Designing a nanobody against a UspA domain-containing protein

A single tyrosine sits among the leucines, arginines and aspartates of one helix-and-loop patch on a UspA domain-containing protein from Actinomycetota, our target. Every structure and binding effect here is computed, not measured.

Target sequence: MMNRIFVAVDDSSPALAAATFAIRLVLEQPAELHFVTINEPGRDSDIILRYVSSLAADAGVAASVEKCDGDHPFDALLVAAQLWKADLIIMGRSDMRRPGQPYVGSQTEHLLEFTHLPVLVVPDPEKSPQ

Starting nanobody: QVQLVESGGGSVQAGGSLRLSCAASGSTFNIGVMGWYRQAPGKQRELVAAIFSDGDPDYADFVKGRFTISRDNAKNTVYLQMNSLKPEDTAVYYCKAFKPSPSSPDIIYLYWGQGTQVTVSS

The two are predicted to dock like this:
Amino acid sequence: MMNRIFVAVDDSSPALAAATFAIRLVLEQPAELHFVTINEPGRDSDIILRYVSSLAADAGVAASVEKCDGDHPFDALLVAAQLWKADLIIMGRSDMRRPGQPYVGSQTEHLLEFTHLPVLVVPDPEKSPQ
Amino acid sequence: QVQLVESGGGSVQAGGSLRLSCAASGSTFNIGVMGWYRQAPGKQRELVAAIFSDGDPDYADFVKGRFTISRDNAKNTVYLQMNSLKPEDTAVYYCKAFKPSPSSPDIIYLYWGQGTQVTVSS
Repeated sequence: MMNRIFVAVDDSSPALAAATFAIRLVLEQPAELHFVTINEPGRDSDIILRYVSSLAADAGVAASVEKCDGDHPFDALLVAAQLWKADLIIMGRSDMRRPGQPYVGSQTEHLLEFTHLPVLVVPDPEKSPQ
Repeated sequence: QVQLVESGGGSVQAGGSLRLSCAASGSTFNIGVMGWYRQAPGKQRELVAAIFSDGDPDYADFVKGRFTISRDNAKNTVYLQMNSLKPEDTAVYYCKAFKPSPSSPDIIYLYWGQGTQVTVSS
């Protein structure tokens, strides 16, 4: 049962789509929602977490937030999901791609290789083949 | 469709001031967050300041009270008043906006401006 939903976010369209998707899931079936971002130098971690939290609050959904530190950011995300006891990880699909080919992205591929949790990958709603 | 146009860049001496403007045009209803980023040669693009639709600002630590962001929601324009400029503030400054789709509120659009150059000479 999906009781604890862990959402990895950044300032990209797919990550924001993942956040809105997760909010919709919690509205239909209540669960605990946790937004996590990588805390990197020169990045706006606080603004991203504040924005997705405001989207959740506007929808009437409670959410917690976390910034992950570490030398290996994807391993830090996996550890954070385990420590938070996530049932499900939601993340966006990377936009690095070859034209006309579906691509999951290196960040998503790394997570999928090393997690035993279910992972839901949300595509970029703005991207279409052209 | 939203277009962001920056203006107000230029060259100043250290200690000087500049005011940047970023005007959003097109389908600009309900732009949620607007902000300024900068990129110096050989460096990563970094946040300078952002402002939410309720007027609440957020600043990078390096700003240290030198810059002030403000927003005119009627004009969909964000301003960055930059005072006490230092040579390390030299960069291209980019405007960014997050906008929910009016027809599909689950979709958030990200828009970037073309950038405006700020040069601070010692």

Numbering runs sequentially along each chain rather than following an antibody scheme. Each step makes replacements in the current lead, the best nanobody so far.

Step 1. F98W enlarges an aromatic side chain in CDR3. The starting design has no reliable pose, so its Phe98 has no assignable contacts. Predicted binding is reduced. The variant also fails to settle, leaving no structural explanation.

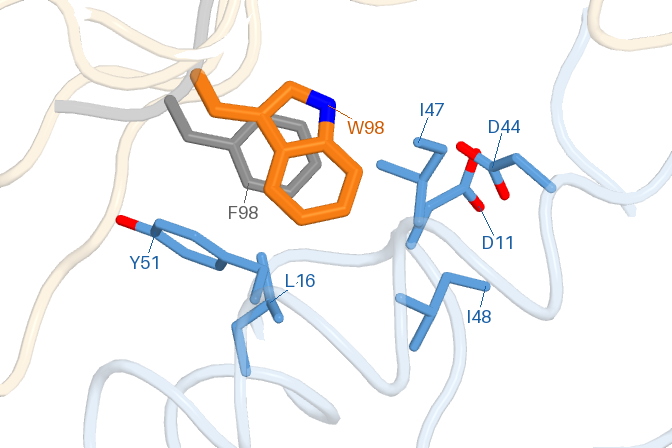
F98W near target Leu16 and Tyr51, with the old side chain gray, the new one orange and target residues blue. Each close-up shows one of several predicted models, with close polar atoms joined by dashes; a bond that most other predictions lack is treated as absent in the text.

Step 2. F52Y and D58E in CDR2 accompany K96R in CDR3, all conservative changes at positions without defined contacts. This variant is expected to be a weaker binder. Its placement is uncertain too, and the start remains the current lead.

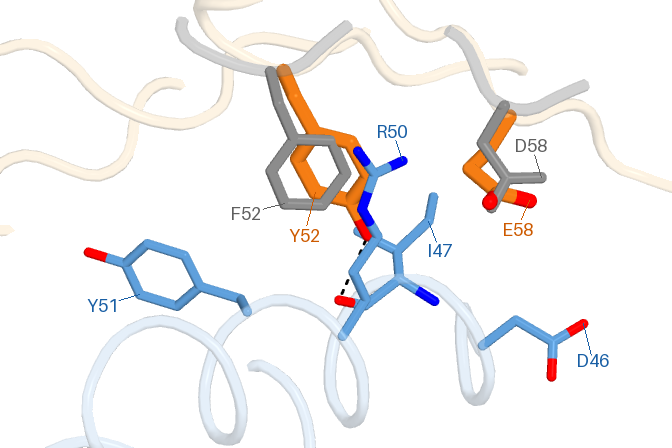
F52Y and D58E with target Asp46, Ile47, Arg50 and Tyr51.

Step 3. D56I and D58F exchange two CDR2 acids for hydrophobic residues, while F98I and L110I alter CDR3, again with no established contacts to lose. The set is predicted to weaken binding. Added hydrophobicity here produces no dependable pose.

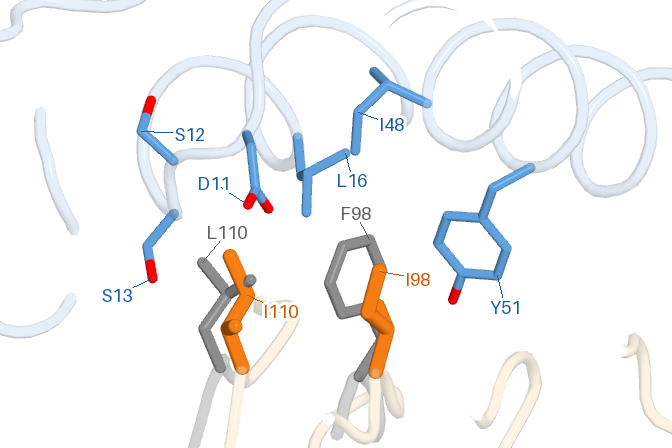
L110I and F98I near target Ser12, Leu16 and Tyr51.

Step 4. D106Y puts an aromatic ring in place of a CDR3 aspartate with no known partner. Predicted binding is improved, and the variant becomes the current lead. A pose emerges in which binder Tyr106 rests against target Thr20 and Arg24, with a backbone hydrogen bond to Thr20. The broad ring probably helps the loop settle on this helix.

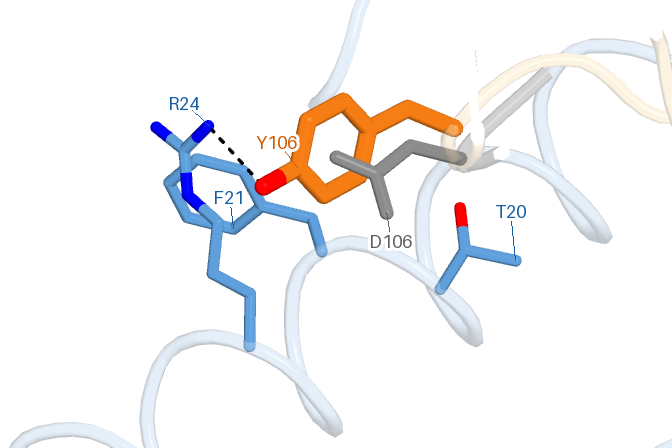
D106Y with target Thr20, Phe21 and Arg24.

Step 5. D56E, F98W, P100R and Y106D come together. Binder Asp56 forms a salt bridge with target Arg50, Phe98 lies against target Leu16 and Tyr51, Pro100 grazes Tyr51, and Tyr106 sits on target Thr20 and Arg24. The result is expected to be a stronger binder, and all four carry forward.

Binder Trp98 additionally reaches target Asp11, Ile47 and Ile48, and Arg100 meets target Leu55. The restored Asp106 keeps the Thr20 contacts and pairs with Arg24, while Glu56 only brushes Arg50. Wider packing and the new charge pair may outweigh the lost salt bridge. Since F98W alone fared worse in step 1, its effect apparently depends on the other residues.

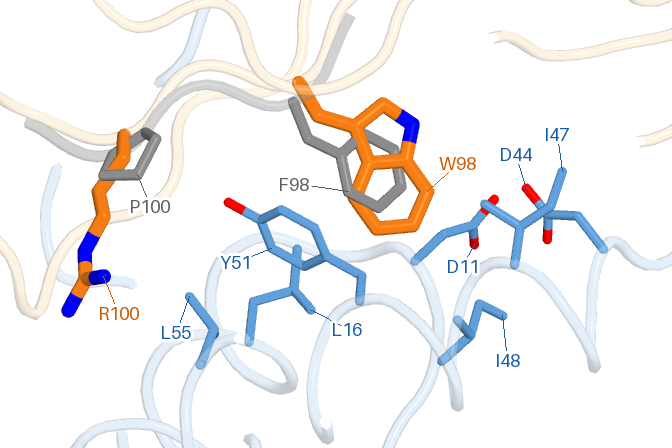
F98W and P100R with target Leu16, Ile47, Tyr51 and Leu55.

Step 6. The replacements are F52Y, D54S, Y109H and L110N. Binder Phe52 contacts target Ile47, Arg50 and Tyr51, and Asp54 forms a salt bridge to Arg50. Binder Tyr109 touches target Glu126, and Leu110 touches target Ser12 and Leu16. Predicted binding is sharply reduced, with no reliable pose. Losing a charge pair while making packing residues more polar could explain it.

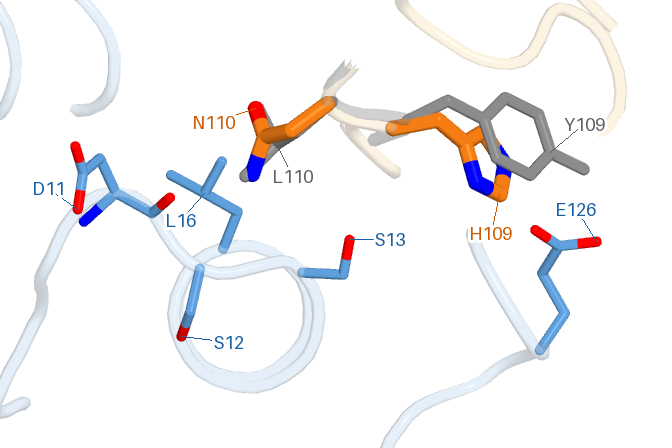
L110N and Y109H with target Ser12, Leu16 and Glu126.

Step 7. D54G, W98R, P105Y and D106G change the binder's two aspartates paired with target Arg50 and Arg24, its tryptophan amid target Leu16, Ile47 and Tyr51, and a proline skimming target Thr20. They are predicted to weaken binding greatly. The pose is lost, plausibly because two salt bridges vanish and a charge enters a largely hydrophobic patch.

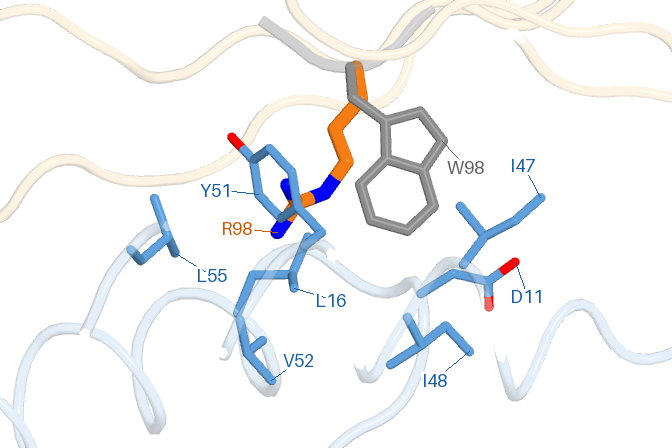
W98R with target Asp11, Leu16, Ile48 and Tyr51.

Step 8. V33D in CDR1 joins E56W, D58Y and Y109M. The old binder residues touch target Tyr51, Arg50 (lightly), Ile47 and Glu126, respectively. A much weaker binder is expected. No stable placement remains; an acid against the Tyr51 ring may be costly, as may the added CDR2 bulk.

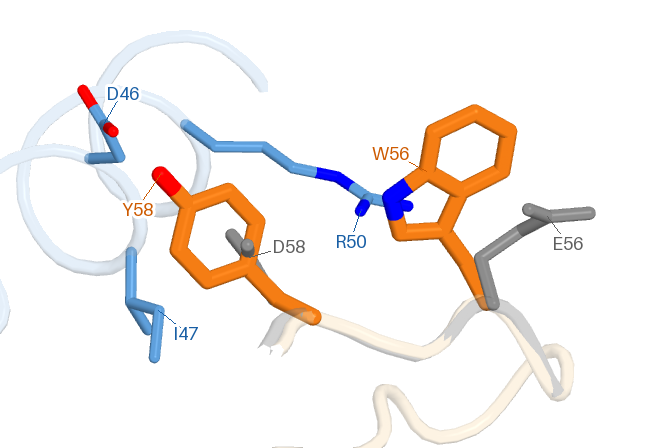
D58Y and E56W with target Asp46, Ile47 and Arg50.

Step 9. Next come F52L, D58R, Y109I and Y111R. Binder Phe52 spans target Ile47, Arg50 and Tyr51, while binder Asp58, Tyr109 and Tyr111 touch target Ile47, Glu126 and Pro129, respectively. Predicted binding is heavily reduced, and the current lead stays. With three rings removed and no trustworthy pose, no single cause can be identified.

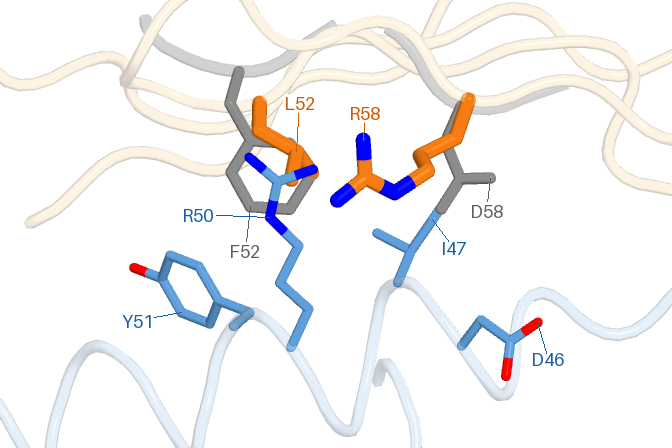
D58R and F52L with target Asp46, Ile47, Arg50 and Tyr51.

Step 10. V33Y, F52I and W98Y replace three binder residues that all touch target Tyr51. Phe52 also meets target Ile47 and Arg50, and Trp98 meets target Asp11, Leu16, Ile47 and Ile48. The trio is predicted to strengthen binding greatly and gives the new current lead.

The pose shifts. Binder Tyr33 covers target Ile47 and Tyr51, and Ile52 keeps its predecessor's partners. Binder Tyr98 still packs against Leu16 and Tyr51 but now hydrogen-bonds to target Asp11 and the Ser12 backbone. The binder's framework Tyr37 also bonds to Asp11, and its Glu56 gains a backbone hydrogen bond with Arg50, although some framework contacts with target Gly42 and Asp44 disappear. Tyrosine likely suits position 98 because its ring fits the hydrophobic surface while its hydroxyl serves the polar edge, but the three replacements share the credit.

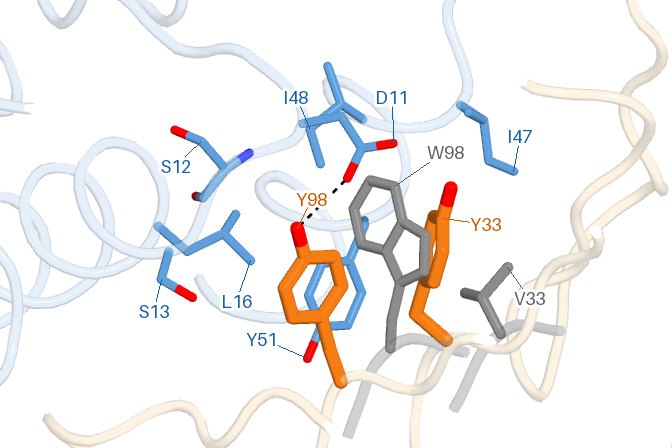
W98Y and V33Y with target Asp11, Ser12, Ile47 and Tyr51.

Step 11. Y33S, Y98F, D106Y and Y109R alter the binder's ring on target Ile47 and Tyr51, its hydroxyl bonded to target Asp11, its acid paired with target Arg24, and Tyr109, which now lacks a steady partner. The variant is expected to be a far weaker binder. No pose holds, perhaps because packing, hydrogen bonds and a salt bridge go at once.

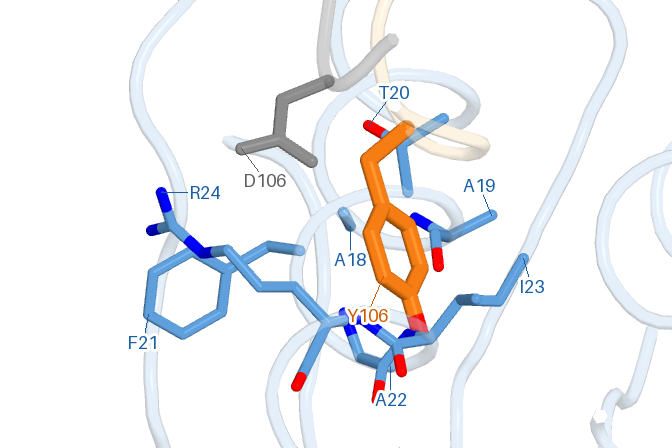
D106Y near target Thr20, Phe21 and Arg24.

Step 12. I52F and Y98W restore earlier residues, alongside S104V. Binder Ile52 lies on target Ile47, Arg50 and Tyr51, Tyr98 bonds to target Asp11 and Ser12, and Ser104 has no consistent contact. Predicted binding is greatly reduced, and the placement becomes uncertain. The larger rings may fit poorly with binder Tyr33 present, and the hydroxyl at 98 is gone.

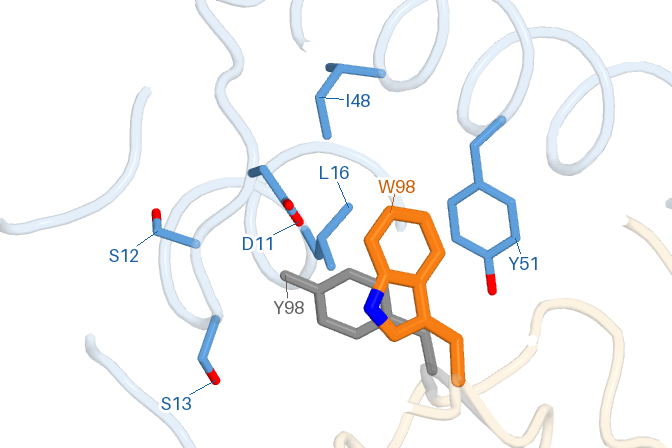
Y98W with target Asp11, Ser12, Leu16 and Tyr51.

Step 13. I52P and Y98S change those same two contact residues, and Y111L changes one without a steady partner. Together they are predicted to weaken binding markedly, leaving no dependable pose. Serine keeps a hydroxyl but probably lacks the reach and packing surface of tyrosine, and proline may distort CDR2.

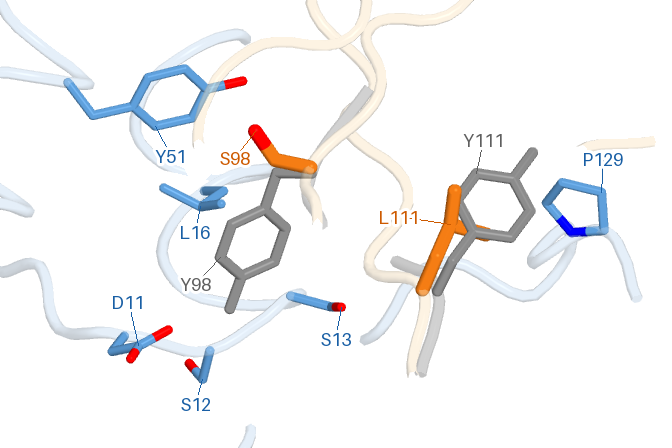
Y98S and Y111L with target Asp11, Leu16, Tyr51 and Pro129.

Step 14. I52F alone replaces the isoleucine against target Ile47, Arg50 and Tyr51. Predicted binding is strongly reduced. Phenylalanine touches the same residues, but the pose moves. Binder Asp54 gains a salt bridge to Arg50, while the hydrogen bonds from binder Tyr37 to target Asp11 and from binder Asp58 to target Ser45 break. The ring, tolerated in earlier leads, seems too bulky for this arrangement.

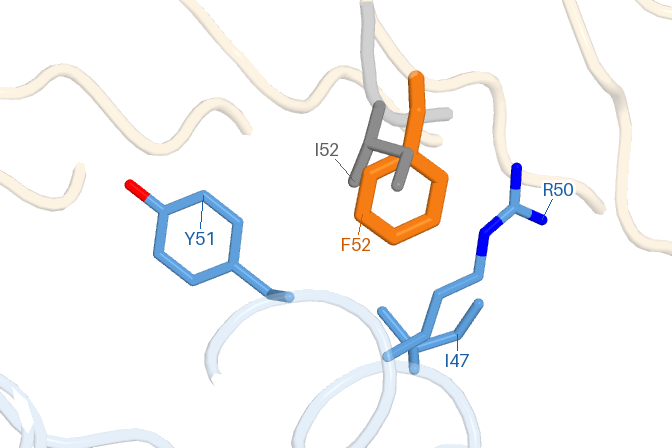
I52F with target Ile47, Arg50 and Tyr51.

Step 15. Y33M, I108Q and Y109W are combined. Binder Tyr33 covers target Ile47 and Tyr51, Ile108 nestles against target Leu16, Thr20 and Leu55, and Tyr109 has no lasting contact. A much weaker binder is expected. In a shifted pose, Met33 keeps both partners and Trp109 lies along the target helix from Ser13 to Thr20, but Gln108 makes no steady contact and binder Tyr37 loses its bond to Asp11. The new packing apparently cannot offset those losses.

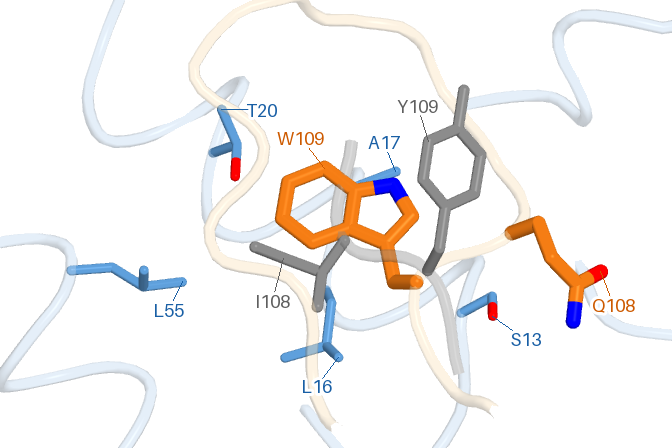
Y109W and I108Q with target Ser13, Leu16, Thr20 and Leu55.

The best design is the step 10 lead, which differs from the start by V33Y, F52I, D56E, F98Y and P100R. Its predicted binding is greatly improved, with moderate confidence in the modelled interface.

Final nanobody: QVQLVESGGGSVQAGGSLRLSCAASGSTFNIGYMGWYRQAPGKQRELVAAIISDGEPDYADFVKGRFTISRDNAKNTVYLQMNSLKPEDTAVYYCKAYKRSPSSPDIIYLYWGQGTQVTVSS

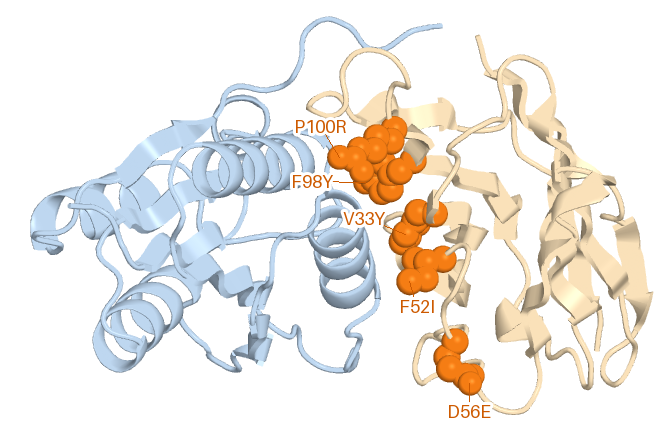
The final complex, with the target pale blue, the binder pale orange and side chains that differ from the start as orange spheres.

The predictions favor hydrophobic cover over the target's two helices, bordered by matched polar groups. Binder Tyr33 and the compact Ile52 cover target Ile47 and Tyr51, while Ile108 and the long Arg100 side chain meet target Leu55. At binder position 98, they favor a tyrosine that packs against target Leu16 and Tyr51 and bonds to target Asp11, an acid also engaged by binder Tyr37 and Lys96. An aspartate at binder position 106 complements target Arg24.

The clearest thing to avoid in this pose is phenylalanine at binder position 52. Shrinking the rings at 33 or 98, removing the hydroxyl at 98 and making 108 polar also look unfavorable, though that evidence comes only from combined replacements.